The surface this binder covers is mostly helical, with greasy leucine, methionine and valine side chains, a few charged residues, and a short loop whose backbone is open to hydrogen bonding. It belongs to HdeA, an acid stress chaperone from Gammaproteobacteria.

Target sequence: MKKLTLALFISGFALSAQASEYPAKCKELIDLTFEAAELQPEIKAQLGMTKEEMLKVSEDAWKTMSDADKQSALAGCKAAAEQQKQVVEALKAQKK

Starting binder, a 121-residue nanobody: QVQLVESGGGLVQAGGSLRLSCAASGYTSRIALMGWFRQAPGKEREGVAAMRSGSGTTLYADSVKGRFTISRDKGKNTVYLQMDSLKPEDTATYYCAAYAFNPSGLLELHWGQGTQVTVSS

The predicted pose of the binder on its target:
Amino acid sequence: MKKLTLALFISGFALSAQASEYPAKCKELIDLTFEAAELQPEIKAQLGMTKEEMLKVSEDAWKTMSDADKQSALAGCKAAAEQQKQVVEALKAQKK
Amino acid sequence: QVQLVESGGGLVQAGGSLRLSCAASGYTSRIALMGWFRQAPGKEREGVAAMRSGSGTTLYADSVKGRFTISRDKGKNTVYLQMDSLKPEDTATYYCAAYAFNPSGLLELHWGQGTQVTVSS
């Protein structure tokens, strides 16, 4: 099966559709952080913005970040999202 | 890592104008949003105006729309708040604030020292 035409189409389409997009792991970290904050009112107040606002501000800034800063942020998001899952699980157990 | 210094506060009569400045220094490349909050005695700190670093999109509290204008210099490290048609209820300590990415990739809030704005009737 020859895939050259499909590969060119997919490559061009994928690059235009996914280039510079804010990473899913960083979106997950934001979601988890606000989920934990709903269970801890004083922490929620310290965030100072809504989840929707934080996502929009983060996505906007991501577009102008250097590649080095993007790679560092993605690595941080991956590690922190895993830790934040455990925090949310523990907080839910305490609220029962 | 990010330091914010406000200036431009003072005493002004109702209907008057003031211009606040906030200079950012340190790791300013990680700033995603800069803006202004205010706090009057006995009240909670509230957002006034903000500007996104990437797009330059502005946000305003309803109470100041049409009267206050946020702007920035070409270097994007200094933001300004032009305050026109000032009212006694605008009296507060005004704080520059910035959201900047921390090592975990989350936005973290940084505060300036505050500058006093007093509007007399």

Every structure and outcome here is predicted by a model, and none is measured. Residues are numbered straight along each chain, without an antibody numbering scheme.

At the start, the binder's CDR1 loop sets Leu33 against target Val57 and forms a salt bridge from Arg30 to target Asp69. In CDR2, Arg52, Gly54 and Ser55 gather around target Asp60. CDR3 supplies Tyr99, Phe101, Leu106 and Leu107. Each step changes the baseline, meaning the best binder so far.

Is the effect of Gly54→Asp/Leu106→Val/Leu107→Met on affinity positive, negative or null?

Prediction: Strongly negative. In the baseline, Gly54's backbone hydrogen-bonds to target Asp60, Leu106 rests on target Leu29, Ile30 and Thr33, and Leu107 on target Met54 and Val57. The variant has no reliable placement. Charge repulsion and a poorer hydrophobic fit are both plausible causes.

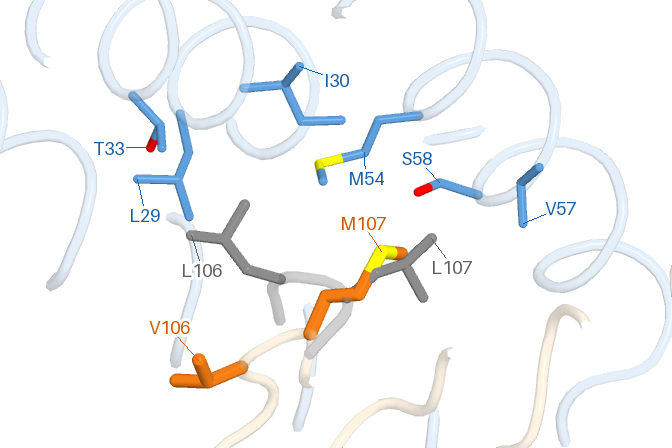
Leu106→Val/Leu107→Met laid onto the baseline pose near target Leu29, Ile30, Met54 and Val57, with old side chains gray, new ones orange and target residues blue. These views use one predicted model apiece and draw its polar contacts as dashes; the text goes by what most predictions agree on, which may be fewer bonds.

Is the Arg30→Lys/Ser55→Glu/Ser104→Ala variant likely to gain or lose affinity?

Prediction: Likely to lose it. No convincing complex emerges. Glutamate puts a negative charge where Ser55 hydrogen-bonds to target Asp60, and lysine may not reproduce Arg30's salt bridge. Ser104, in CDR3, only grazes the target, though none of these changes can be singled out.

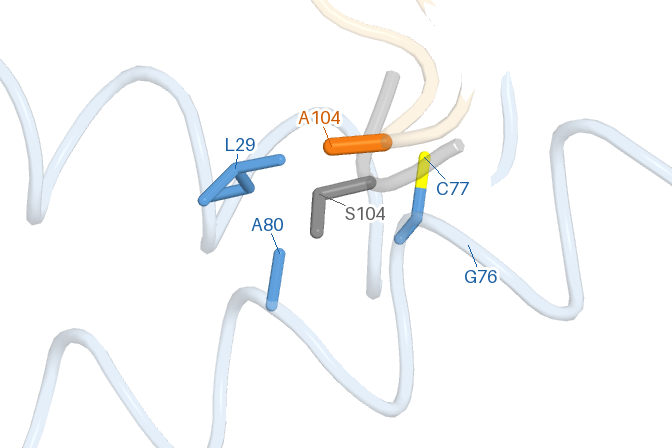
Ser104→Ala beside target Leu29, Gly76, Cys77 and Ala80.

Is Tyr99→Asp/Leu107→Ser tolerated without loss of affinity?

Prediction: No, much affinity is lost. Tyr99 hydrogen-bonds to the backbone of target Leu47 and Gly48 and leans on target Met49, while Leu107 covers nonpolar helix surface. Short polar replacements probably do neither job, and the model cannot place the variant with confidence.

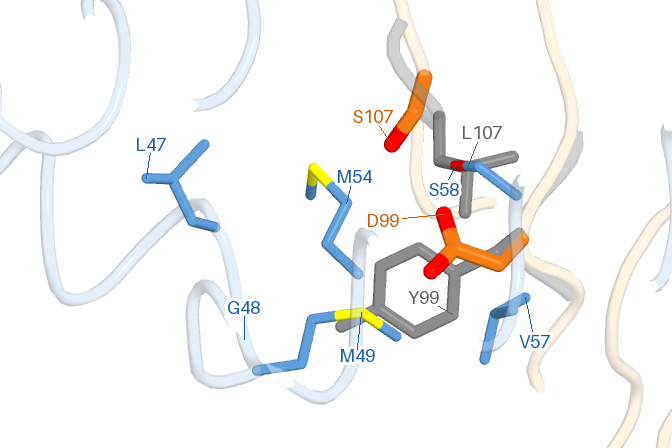
Tyr99→Asp/Leu107→Ser laid onto the baseline pose, near target Leu47, Gly48, Met49, Met54 and Val57.

If Gly54→Ser/Ser55→Tyr/Leu107→Phe were made, would binding suffer?

Prediction: Yes, severely. Every replacement adds bulk, either where CDR2 hydrogen-bonds to target Asp60 or where Leu107 meets target Met54 and Val57. Crowding is a reasonable guess, but there is no trustworthy pose to show where.

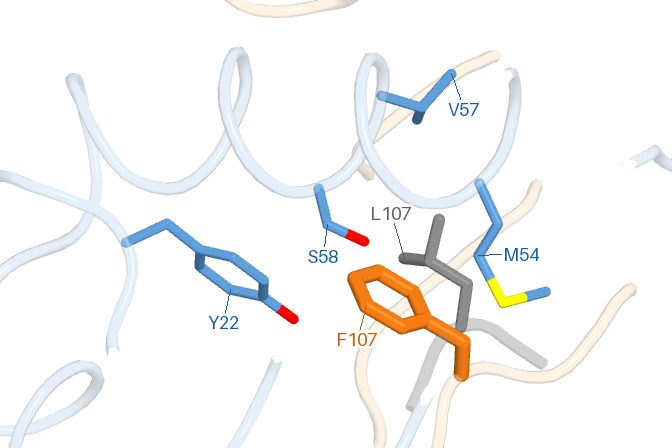
Leu107→Phe laid onto the baseline pose, near target Tyr22, Met54, Val57 and Ser58.

Does Tyr99→Arg/Ser104→Phe have a positive, negative or null effect on affinity?

Prediction: About null. Arg99 keeps tyrosine's hydrogen bond to target Leu47 and its contact with Met49, but lacks the bond to Gly48. Where serine only skims the surface, Phe104 lies against target Ala80 and makes a backbone-to-backbone hydrogen bond with target Cys77. These new contacts bring no net benefit, so the baseline stays.

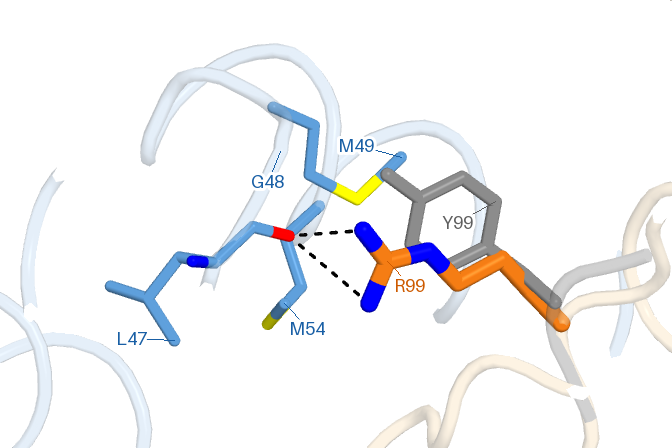
Tyr99→Arg beside target Leu47, Gly48, Met49 and Met54.

Should we expect Tyr99→Ile to gain or lose affinity?

Prediction: To lose it, by a wide margin. Isoleucine is hydrophobic enough to suit target Met49, but its side chain is shorter than tyrosine's and cannot hydrogen-bond to the target backbone. The variant finds no dependable binding mode, which suggests that greasiness alone is insufficient here.

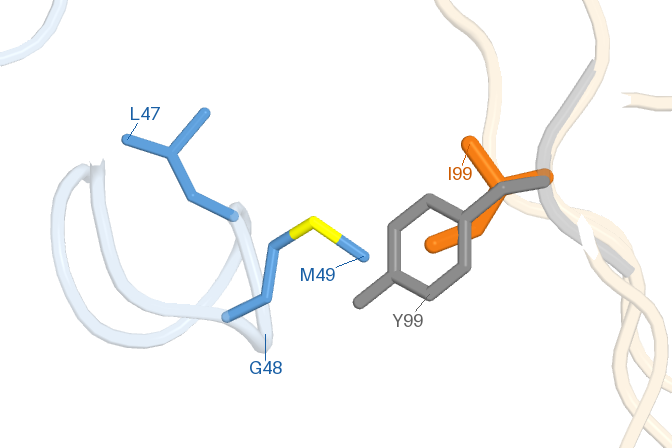
Tyr99→Ile laid onto the baseline pose, near target Leu47, Gly48 and Met49.

Is Tyr99→Arg tolerated on its own?

Prediction: Yes, and affinity even improves. Like tyrosine, Arg99 now bonds to the backbone of target Leu47 and Gly48 and lies along Met49. The partners are the same, so the gain may reflect how well arginine's charged tip suits backbone carbonyls. By comparison, Phe104 appears to cancel this benefit in the earlier pairing. Arg99 joins the baseline.

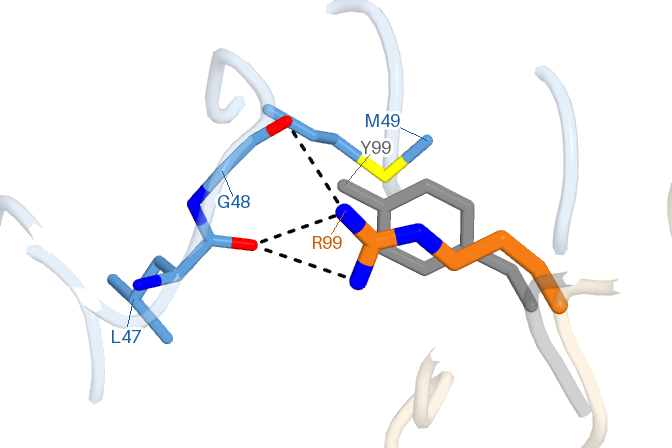
Tyr99→Arg beside target Leu47, Gly48 and Met49.

Would binding suffer with Ser104→Pro?

Prediction: Yes, badly. Ser104 merely brushes target Leu29, Gly76, Cys77 and Ala80, yet proline leaves no credible complex. Such light contacts hardly explain the loss. More likely, proline's constrained backbone distorts the loop that presents the binder's Leu106 and Leu107.

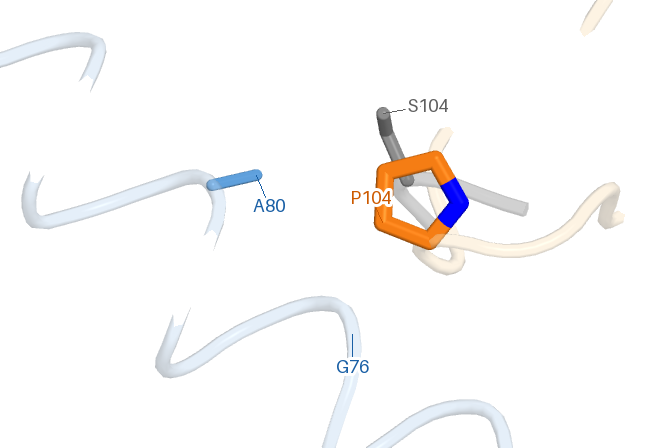
Ser104→Pro beside target Gly76 and Ala80.

Is Gly54→Leu positive, negative or null for affinity?

Prediction: Strongly negative. Gly54 reaches target Asp60 through its backbone, and with leucine the binder's placement becomes uncertain. Glycine may allow a turn or close approach that a side chain obstructs. That would also fit the earlier combinations carrying aspartate or serine here.

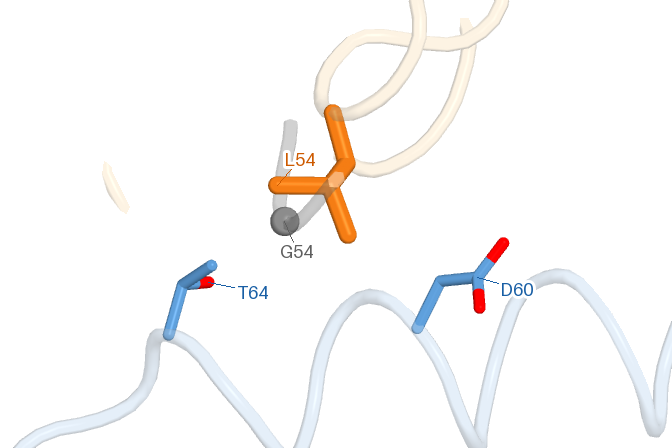
Gly54→Leu beside target Asp60 and Thr64.

Is Arg52→Leu/Leu59→Tyr/Pro103→Ala likely to gain or lose affinity?

Prediction: Likely to gain. The binder shifts, and Leu52 contacts target Val57 as well as Asp60, arginine's old partner, giving that valine another hydrophobic neighbor. In CDR2, Tyr59 just reaches target Lys56, where leucine has no stable contact. In CDR3, Ala103 grazes target Gly76 as proline does. The credit cannot be divided, and all three changes enter the baseline.

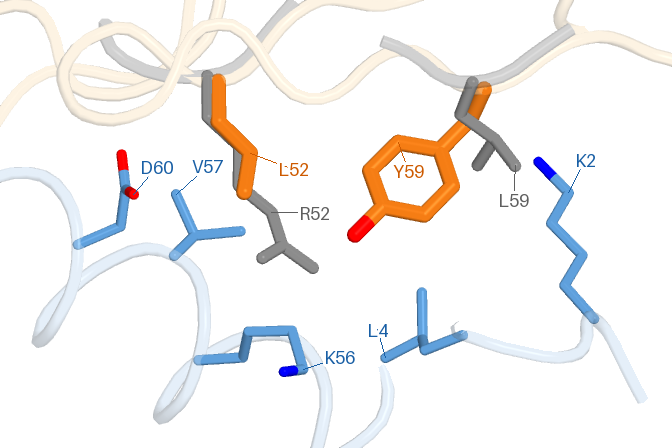
Arg52→Leu/Leu59→Tyr near target Lys56, Val57 and Asp60.

Is Ala100→Ser tolerated without loss of affinity?

Prediction: Yes, with affinity essentially unchanged. Neither residue makes lasting contact with the target from this CDR3 position, so the added hydroxyl presumably has little to offer. The baseline keeps alanine.

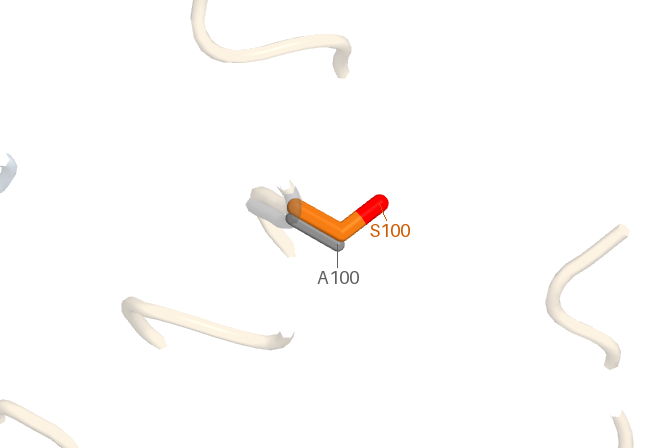
Ala100→Ser, with no target residue close enough to draw.

If Leu52→Tyr were made, would binding suffer?

Prediction: No, it would hold about steady. Tyrosine keeps leucine's contacts with target Val57 and Asp60 and extends to Lys56. There seems to be room for a ring, but the extra reach earns nothing clear, and Leu52 stays.

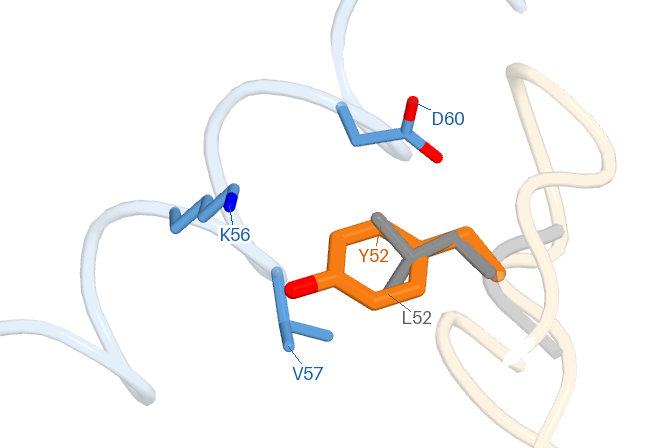
Leu52→Tyr beside target Lys56, Val57 and Asp60.

Is the effect of Leu106→Thr positive, negative or null?

Prediction: Strongly negative. Leucine spans target Leu29, Ile30 and Thr33, whereas the smaller, more polar threonine holds only Leu29. The binder moves, separating Arg99 from target Met49 and Leu107 from target Met54. A new hydrogen bond from Tyr59 to target Lys56 apparently cannot repay the lost hydrophobic contact.

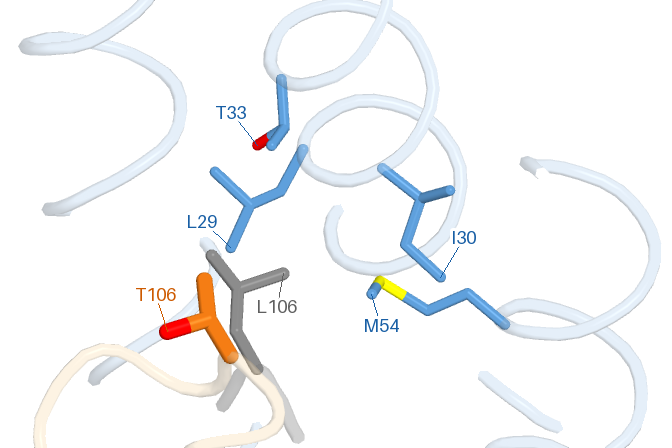
Leu106→Thr beside target Leu29, Ile30, Thr33 and Met54.

Is Leu106→Phe likely to gain or lose affinity?

Prediction: Likely to lose a great deal. The ring keeps leucine's partners and adds target Leu47 and Met54, and Tyr59 again bonds to target Lys56. However, the pose shifts and the binder's Leu107 loses target Met54. The ring may be displacing its neighbor, so that touching more residues gives a poorer fit.

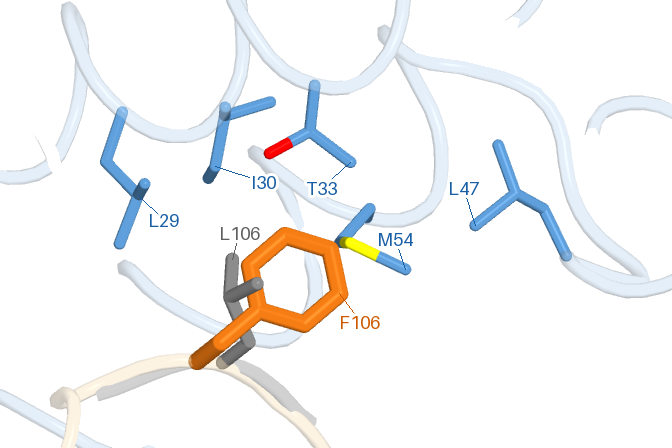
Leu106→Phe among target Leu29, Ile30, Thr33, Leu47 and Met54.

Can the binder take Leu52→Arg/Ser55→Arg without losing affinity?

Prediction: No, affinity falls sharply. Positive charges near target Asp60 sound attractive, but no reliable pose results. The changes remove the leucine that meets target Val57 and the small hydroxyl that bonds to Asp60. Nearby arginines might also crowd or repel each other.

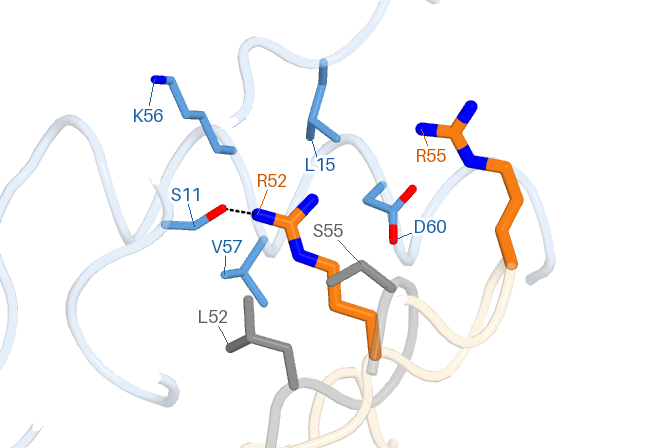
Leu52→Arg/Ser55→Arg near target Lys56, Val57 and Asp60.

Would binding suffer with Ser53→Arg/Gly105→Trp?

Prediction: No, it would actually improve. Gly105, in CDR3, makes only glancing contact with target Tyr22, Ala73 and Cys77. Tryptophan spreads across target Met65, Asp69, Ser72, Ala73 and Gly76, where small helix residues plausibly leave room for its broad ring. The pose adjusts, and Tyr59 gains a hydrogen bond to target Lys56.

In CDR2, Arg53 only brushes target Asp60, like the serine it replaces. Trp105 therefore looks the likelier contributor, although it is not tested alone. Both changes join the baseline.

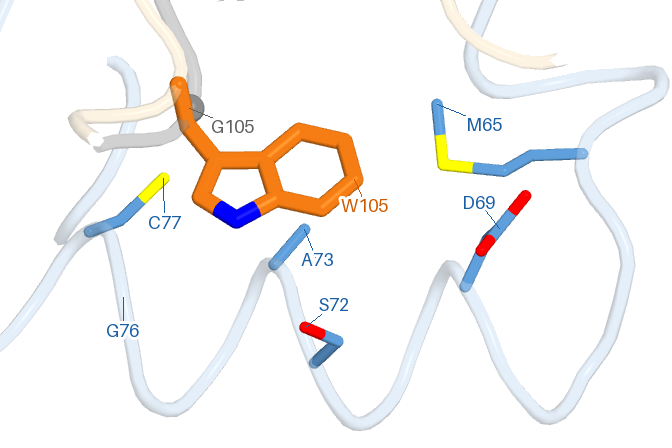
Gly105→Trp beside target Met65, Asp69, Ser72, Ala73, Gly76 and Cys77.

Does Leu107→Tyr have a positive, negative or null effect on affinity?

Prediction: Strongly negative. In this baseline, Leu107 nestles among target Met49, Met54 and Val57. With tyrosine, the model settles on no convincing arrangement. A rigid ring with a polar tip probably fits this greasy patch poorly.

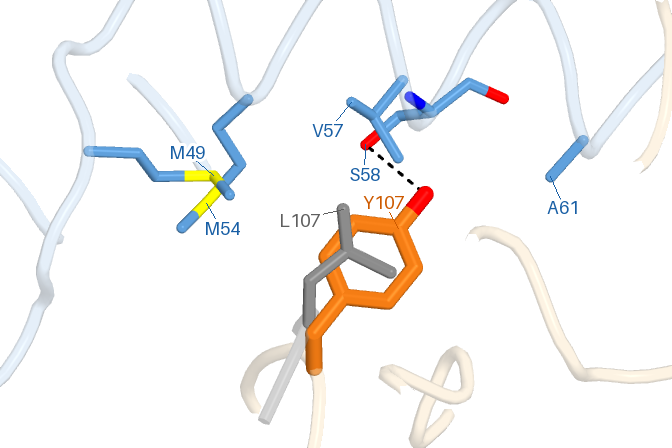
Leu107→Tyr beside target Met49, Met54, Val57, Ser58 and Ala61.

Should Leu33→Glu/Arg99→Ile gain or lose affinity?

Prediction: It should lose heavily. Glu33 only grazes target Val57 and Ile10, giving up leucine's firmer contact with the valine. Ile99 leaves target Leu47, Gly48 and Met49 for Leu6. As the binder moves, its Phe37 meets target Thr5, and Tyr59 trades its bond to target Lys56 for contact with target Phe13. These contacts near the target's N-terminus appear to be poor substitutes.

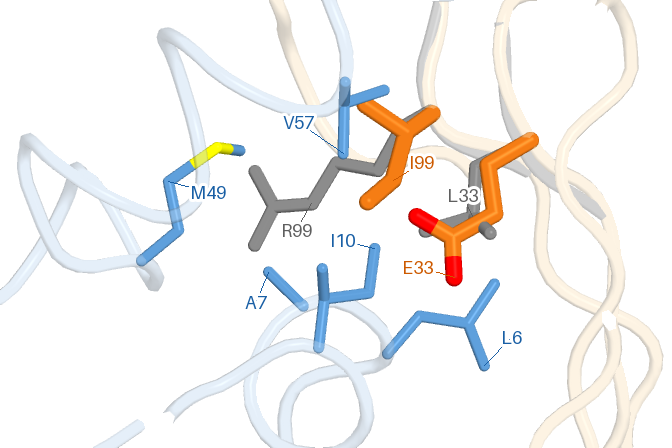
Leu33→Glu/Arg99→Ile, with the old binder laid onto the new pose, near target Leu6, Ala7, Ile10, Met49 and Val57.

Is Leu33→Tyr/Ser104→Gly tolerated without loss of affinity?

Prediction: No, the loss is large. Tyr33 still rests on target Val57, and Gly104 skims target Leu29 and Ala80 just as serine does. The contacts do not explain this result, and either change could be responsible.

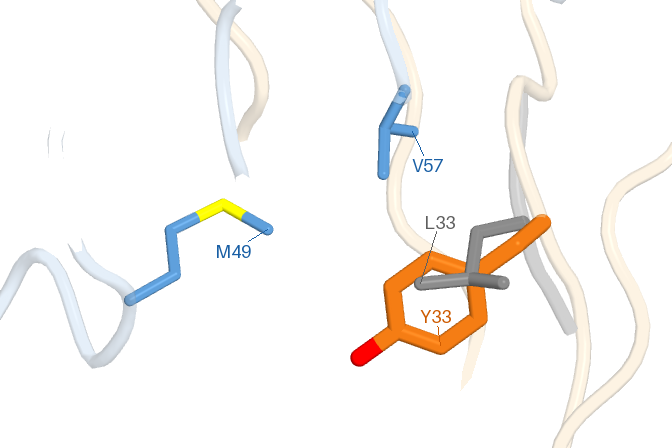
Leu33→Tyr beside target Met49 and Val57.

The best design overall carries Arg52→Leu/Ser53→Arg/Leu59→Tyr/Tyr99→Arg/Pro103→Ala/Gly105→Trp. It is predicted to bind far better than the starting nanobody, and its interface is modelled with confidence.

Final sequence: QVQLVESGGGLVQAGGSLRLSCAASGYTSRIALMGWFRQAPGKEREGVAAMLRGSGTTYYADSVKGRFTISRDKGKNTVYLQMDSLKPEDTATYYCAARAFNASWLLELHWGQGTQVTVSS

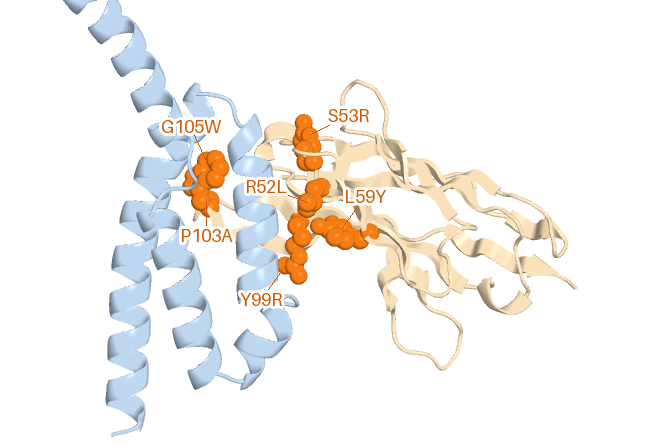
The whole final complex, with the target pale blue, the binder pale orange and side chains that differ from the start as orange spheres.

For this target, the predictions favor a closely fitted, largely hydrophobic CDR3. Leu106 covers target Leu29, Ile30 and Thr33, Leu107 covers target Met49, Met54 and Val57, and Phe101, which is never varied, lies on target Ser58, Ala61 and Met65. Position 99 does best with a long hydrogen-bond donor that reaches the backbone of target Leu47 and Gly48, with arginine ahead of tyrosine. A broad ring at 105, introduced alongside Arg53, appears to suit the helix around target Ala73.

In the other loops, the predictions favor keeping the small Gly54 and Ser55 at target Asp60, with Leu33 and either leucine or tyrosine at 52 against target Val57, and Tyr59 within reach of target Lys56. They argue against bulk at binder position 54, short side chains at 99, proline at 104, and exchanging the leucines at 106 and 107 for either small polar residues or aromatic rings.